A binder for this site had to suit several kinds of chemistry at once: a helix studded with opposite charges, loops with exposed backbone, and a tail ending in a greasy tryptophan and leucine. Covering polar groups costs them their water, so they need new partners, while nonpolar groups need a close fit. The target was a homeodomain-like domain-containing protein from Jiangella sp. DSM 45060, and the binder was a nanobody.

Target sequence: MTDVPDDQLMREVRRLATEREALTRKRAEVTEQLRAATVRLVQAGEISESQAAALAGVNRNTLRTWLGKQDWL

Starting nanobody: QVQLVESGGGSVQAGGSLRLSCAASGNTYGIVGMGWFRQGPGKEREGVASIYLVSGRTYYTDSVKGRFTISQDNAKNTIYLQMNSLKPEDTAMYFCAGLVEILGFDGSSTPEPYWGRGTQVTVSS

Predicted complex (target, then binder):
Amino acid sequence: MTDVPDDQLMREVRRLATEREALTRKRAEVTEQLRAATVRLVQAGEISESQAAALAGVNRNTLRTWLGKQDWL
Amino acid sequence: QVQLVESGGGSVQAGGSLRLSCAASGNTYGIVGMGWFRQGPGKEREGVASIYLVSGRTYYTDSVKGRFTISQDNAKNTIYLQMNSLKPEDTAMYFCAGLVEILGFDGSSTPEPYWGRGTQVTVSS
């Protein structure tokens, strides 16, 4: 055993943490685009809410939030 | 880690106008709605107006309909409240709120409200 922390392993932890954070941000960015595209299809009458939720892979309540169908005042 | 900063509060005489602004900064991903709430002296906080940023759908409490208008700019992270024909009963601390969604991997979400520090509006007779 060494008395000094493993520098390579510490760098690897730091690298993985940074990569995880970047992927989380990318997921949020894509979700924002998905939200906009899905709402546009519904508002244009292209597909139903049920079809839109299935296509986007989200629950109906999630889609209803995107459409603003809940008065949170 | 979203930050909401209100501006535009102040004192006006009854019948006057004010325009409030609220800018969202920091981690703004996931903001699906924004709105204004107010709390007058000795009263509970009440909703005033809200807007869903993608759909554009708006809501108003009855006492402000026809007098207040909520809007967003082209950058969907800023909203405004145009307050016309102000009355003394509109006197309150006005809070900006942001409705933040974190979408689960199962397609569910639990939107959570985040609040600004507020800006004072005082309407004298």

All structures and binding outcomes here came from computation, and none was measured. Residues are numbered sequentially along each chain, not by an antibody scheme.

In the starting model, the nanobody's CDR1 lay against the target's charged helix around E29, E32 and R35. CDR2 reached from target V39 and Q43 to the loop around G68. CDR3 ran past target R27, N59, T62 and W66, and joined CDR2 and framework F37 in surrounding target W72. Each candidate was made from the current lead, initially this design, and compared with it. Mutations always refer to the nanobody.

In the predictions, A97I+G104I appeared to compromise binding severely. In CDR3, A97 had rested against target W72, and the backbone of G104 had hydrogen-bonded to target R27. The candidate could not be placed reliably on the target, so its contacts were unknown. A branched isoleucine could have crowded either spot.

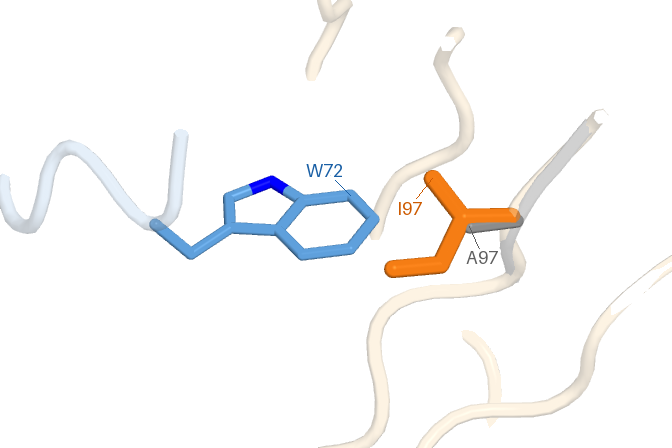
A97I beside target W72, overlaid on the earlier pose, with the old side chain gray, the new one orange and target residues blue, as in every close-up. The close-ups each come from a single predicted structure, whose polar contacts are dashed; only those that persist from model to model count as bonds in the text.

The complex bearing Y29F+F105Y was predicted to be about as tight as with the current lead, which stayed. Without its hydroxyl, CDR1 residue 29 lost a hydrogen bond to target E29, but still lay against A28, E29 and E32 and gained a backbone bond to R35. In CDR3, Y105 covered target R27 as phenylalanine had. Keeping both rings apparently mattered more than their hydroxyls.

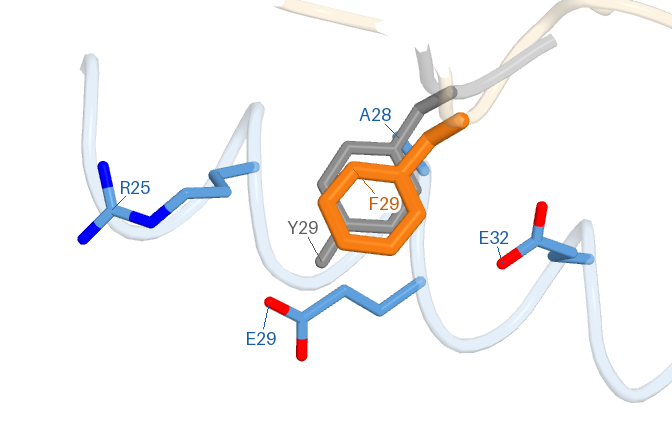
Y29F with target R25, A28, E29 and E32.

In the S55E+G107Q variant, predicted recognition of the target was far poorer. S55 in CDR2 had hydrogen-bonded to target Q43 and the backbone of L67, while G107 in CDR3 had used its backbone to bond with target N59 and T62. No dependable pose emerged. Such close approaches may leave little room for long side chains, though either mutation could have been responsible.

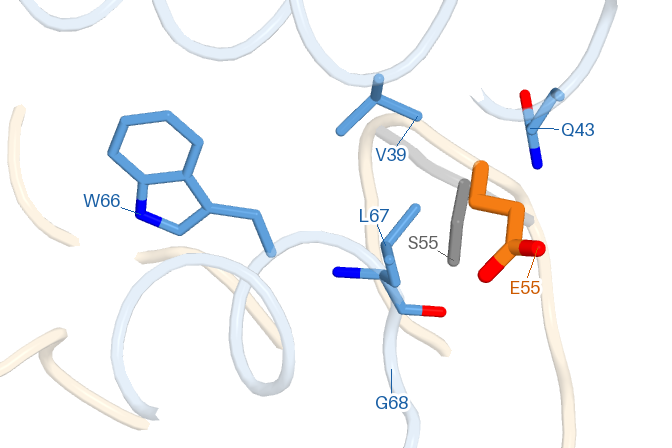
S55E overlaid on the earlier pose, with target V39, Q43, W66, L67 and G68.

The computed outcome of S109G was an improvement in engagement of the target. This CDR3 position kept its backbone hydrogen bond to target T62, so the serine side chain was not needed for it. Elsewhere, nanobody E101 gained a backbone bond to target R35. Glycine can adopt backbone angles that strain other residues, and may have let the loop settle better. This candidate became the current lead.

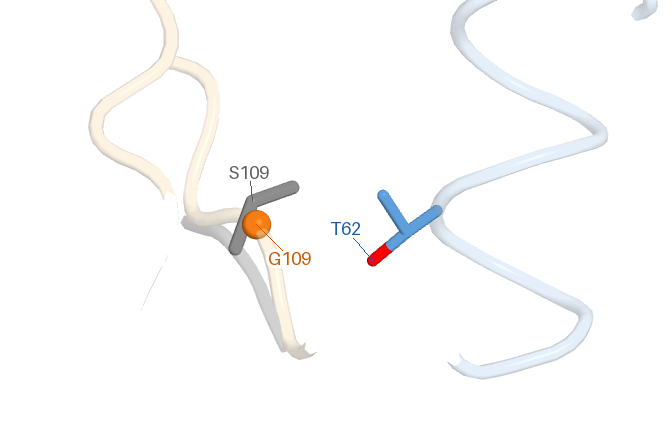
S109G with target T62.

According to the models, R57N+P113K appeared to be neutral for binding. In CDR2, R57 had simply leaned on target G68, whereas N57 also hydrogen-bonded to the backbone of L67 and G68. In CDR3, K113 lay against target W72, which proline had only grazed. The new contacts did not advance the lead, perhaps because bonds at an exposed surface largely replace bonds to water.

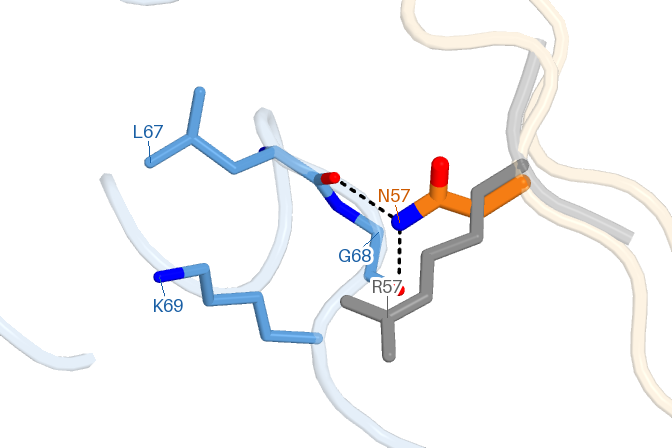
R57N with target L67, G68 and K69.

With S55N+G104A, the complex was expected to be much looser than with the current lead. S55 had bridged target Q43 and L67, and G104 only brushed target R27 in this lead. Both mutations added little bulk, yet the candidate had no trustworthy pose. Asparagine may have overfilled the serine's niche, or alanine may have disfavored a turn in CDR3.

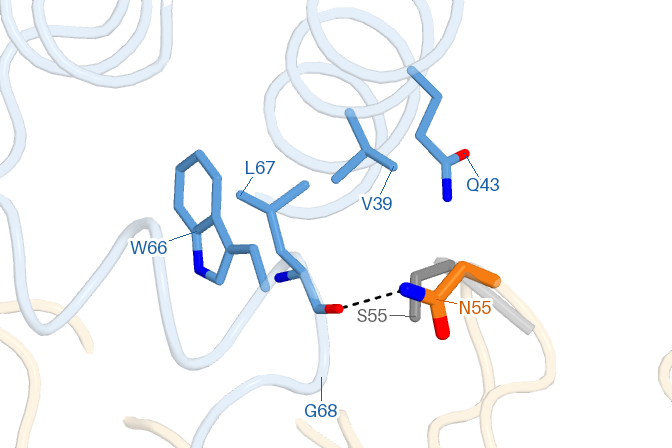
S55N with target V39, Q43, W66, L67 and G68.

In the G104Q+S108N variant, modelled recognition was far weaker, and the binding position was uncertain. These CDR3 residues had made only glancing contact, G104 with target R27 and S108 with target N59 and T62. Those contacts hardly explained so large a loss, which hinted at an effect on loop shape.

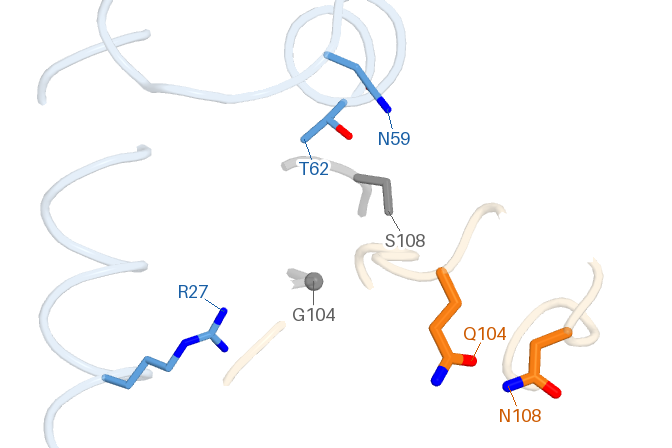
G104Q and S108N overlaid on the earlier pose, with target R27, N59 and T62.

For S108D+G109D, the predicted result was a large loss of engagement. Nanobody S108 had sat lightly by target N59 and T62, and G109 had bonded to T62 through its backbone. No reliable complex was obtained. Adjacent carboxylates repel each other and are costly to strip of water, and these uncharged target residues offered no countercharge, which could account for the loss.

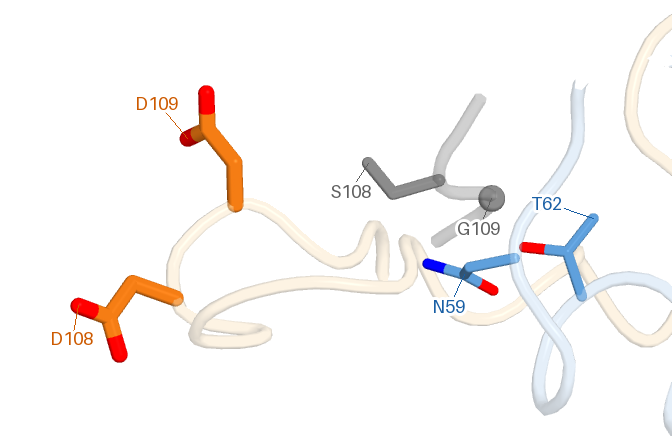
S108D and G109D overlaid on the earlier pose, with target N59 and T62.

By calculation, S50V+Y59A appeared to weaken binding sharply and left the pose unresolved. In CDR2, S50 had fitted against target W72 and L73, while Y59 had covered target Q70 and D71 and hydrogen-bonded to the backbone of G68. Alanine could supply neither the ring nor the hydroxyl, and valine may have crowded the target's tail.

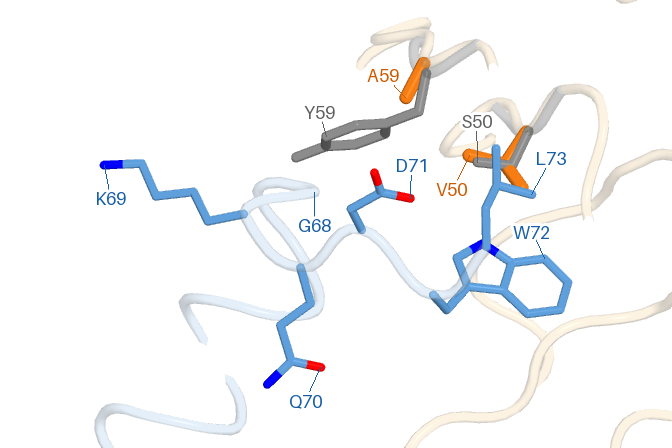
S50V and Y59A overlaid on the earlier pose, with target G68, K69, Q70, D71, W72 and L73.

The complex carrying Y29E+G104E was predicted to be far looser than with the current lead. Nanobody Y29 had spread across target A28, E29 and E32, so glutamate there would trade a ring for a negative charge beside acidic residues. G104E offered a possible partner for target R27, but removed the glycine. Without a credible pose, these effects could not be separated.

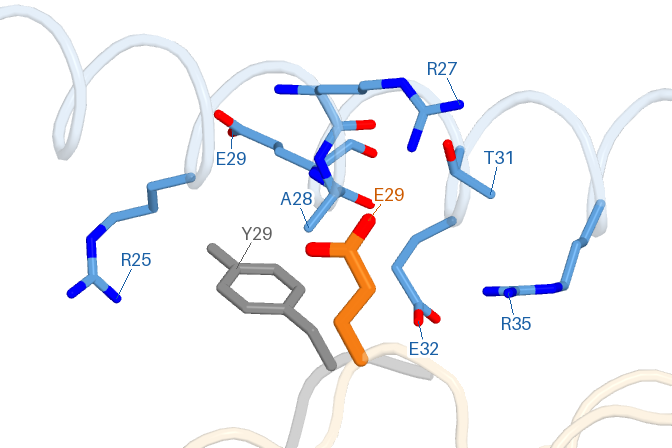
Y29E overlaid on the earlier pose, with target R25, R27, A28, E29, T31, E32 and R35.

In the V54A+P111Y variant, predicted recognition was better. In CDR2, the smaller A54 still met target V39. In CDR3, Y111 settled against target T65, which proline had scarcely reached. Nanobody Y29 gained a backbone bond to target R35, while those from G30 to target E32 and from E101 to R35 disappeared. The added aromatic surface was a plausible cause, although neither mutation was tested alone. Both passed into the new lead.

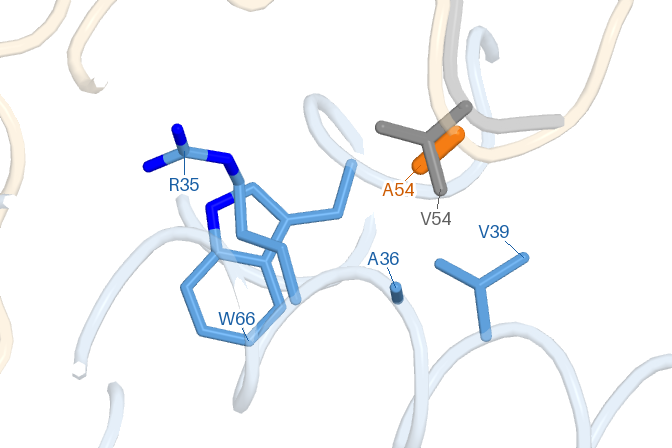
V54A with target R35, A36, V39 and W66.

The computed outcome of F105Y, now on its own, was essentially no change in engagement. Either ring lay against target R27, as suits an arginine's flat, charged tip, and the added hydroxyl made no new bond. The lead kept phenylalanine.

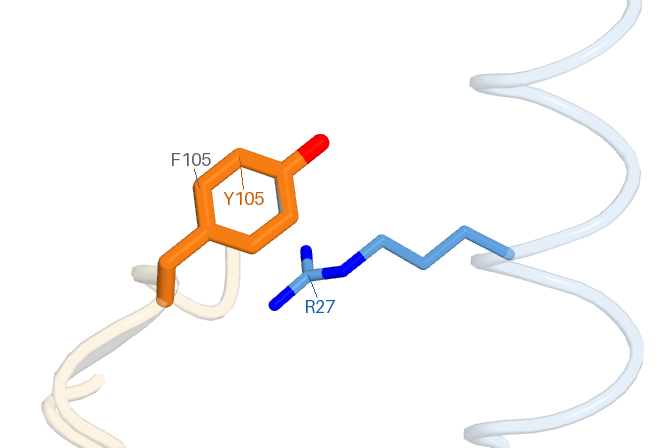
F105Y with target R27.

In the predictions, L103G+G104S appeared to damage binding badly. Both CDR3 residues had backbone hydrogen bonds to target R27 in the current lead, and L103 also made a nonpolar contact with target V58. The candidate found no convincing pose. Losing the leucine and shifting the glycine along by one place may have undone both the packing and the turn.

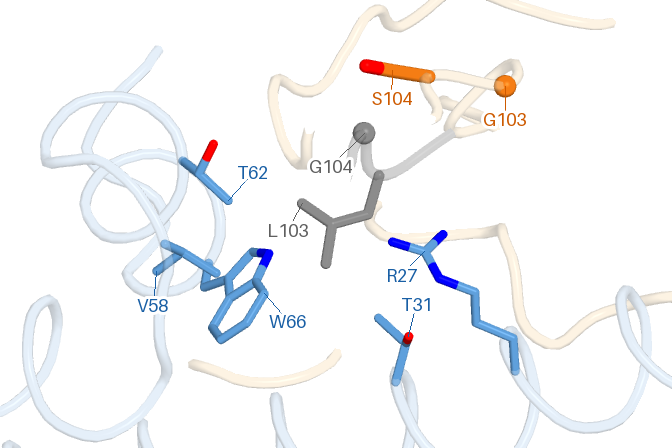
L103G and G104S overlaid on the earlier pose, with target R27, T31, V58, T62 and W66.

The complex bearing G30S+P113K was predicted to be tighter than with the current lead. CDR1 residue 30 merely exchanged a faint touch on target R35 for one on A28. K113 lay against target W72, where proline had made no consistent contact. Lysine's long chain and positive tip suit a tryptophan ring, but P113K had been neutral alongside R57N, so it could not take sole credit. Both mutations were carried forward.

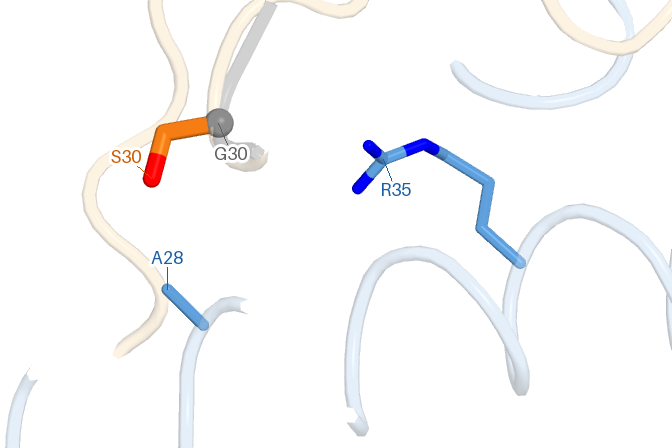
G30S with target A28 and R35.

In the G35Q+Y111N variant, modelled recognition was much poorer. In CDR1, G35 had just reached target W72, whereas Q35 pressed on target L73. N111 retained little of the tyrosine's contact with target T65. Nanobody F37 also lost its packing on target W72 and L73, and Y59 lost target Q70. The glutamine may have displaced the tail while the smaller asparagine weakened the hold on T65.

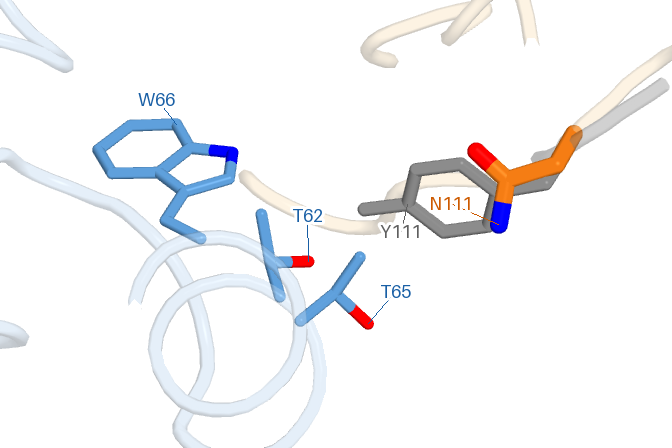
Y111N with target T62, T65 and W66.

For V32T+Y52R, the expected outcome was a heavy loss of engagement, with no well-defined pose. In CDR1, V32 had packed against target R35. In CDR2, Y52 had touched target T65, G68, Q70 and W72 and hydrogen-bonded to the Q70 backbone. A flexible, charged arginine probably could not replace this central ring, though the more polar threonine may have contributed.

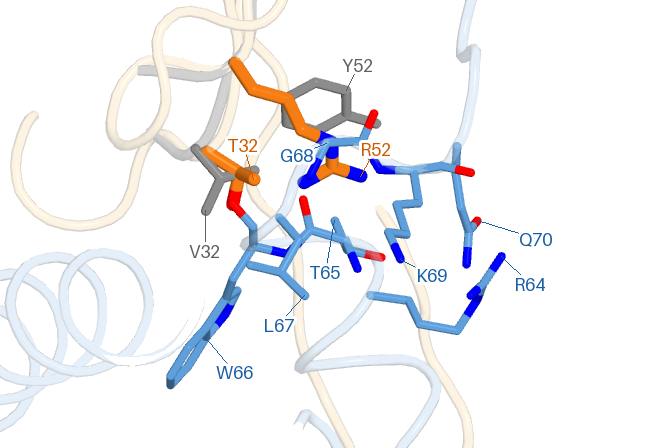
Y52R overlaid on the earlier pose, with target R64, T65, W66, L67, G68, K69 and Q70.

According to the models, Y59W appeared to leave binding about the same. Tryptophan gave up the tyrosine's bond to target G68 and its packing on Q70 and D71, meeting L73 instead. Nanobody A54 gained contact with target R35, and K113 bonded to the backbone of target W72, but F37 lost W72 and Y52 lost its packing on Q70. Gains and losses seemed to cancel, and the lead kept tyrosine.

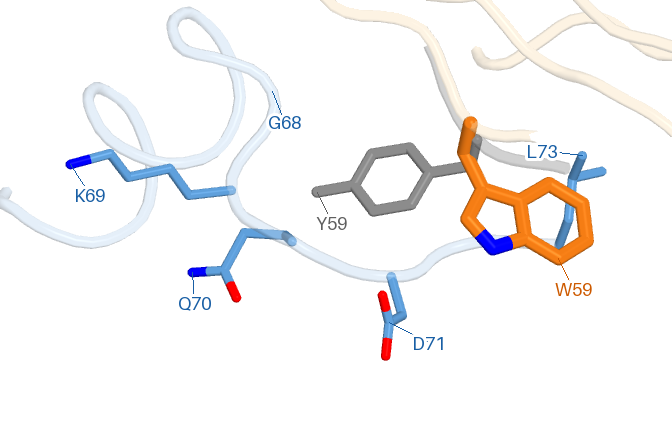
Y59W with target G68, K69, Q70, D71 and L73.

With S30G+M34R, the complex was predicted to be looser than with the current lead. In CDR1, residue 30 returned from skimming target A28 to skimming R35, and R34 was as marginal to target W72 as methionine had been. The contacts did not explain the loss. Position 34 usually points into a nanobody's core, where a charge would be disruptive, but the reversion could also have mattered.

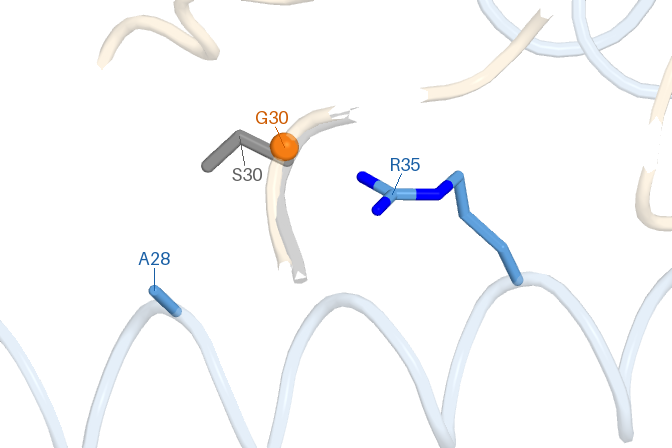
S30G with target A28 and R35.

The best design overall therefore carried G30S+V54A+S109G+Y111-forming P111Y+P113K, and its predicted binding was far better than that of the start, with a confidently modelled interface.

Final nanobody: QVQLVESGGGSVQAGGSLRLSCAASGNTYSIVGMGWFRQGPGKEREGVASIYLASGRTYYTDSVKGRFTISQDNAKNTIYLQMNSLKPEDTAMYFCAGLVEILGFDGSGTYEKYWGRGTQVTVSS

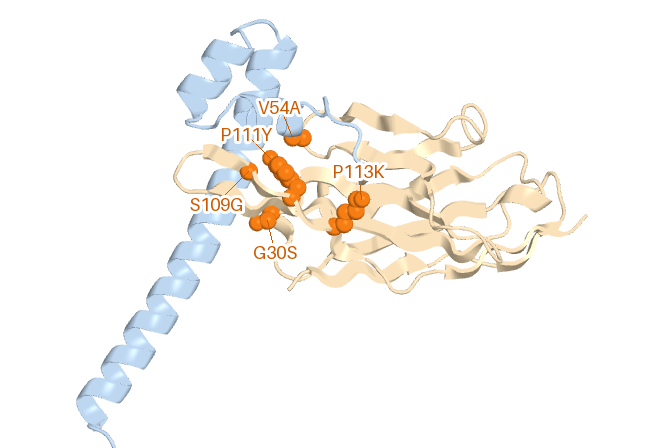
The whole final complex, with the target pale blue, the nanobody pale orange and the side chains that differ from the start as orange spheres.

For this target, the predictions favored enclosing its W72 and L73 tail with nanobody F37, L99 and K113 and the small S50 and A97. They favored aromatic rings at nanobody position 52 against the Q70 loop, 59 beside the tail, 111 on target T65, 29 along the acidic helix face and 105 on target R27. Phenylalanine and tyrosine served about equally at 105, as did tyrosine and tryptophan at 59. Nanobody E101, never varied, supplied a salt bridge to target R35 and a hydrogen bond to W66, while V32, A54 and L103 provided nonpolar contact with target R35, V39 and V58.

Where the chains met through their backbones, the predictions favored small residues: serine at nanobody position 55 and glycine at 104, 107 and 109. Every candidate that replaced G104 fared far worse, although each carried a second mutation. With the same caution about paired mutations, the changes to avoid were added bulk at these positions or at 35, 50 and 97, acidic side chains at 29, 108 and 109, arginine at 34, and loss of the rings at 52, 59 and 111.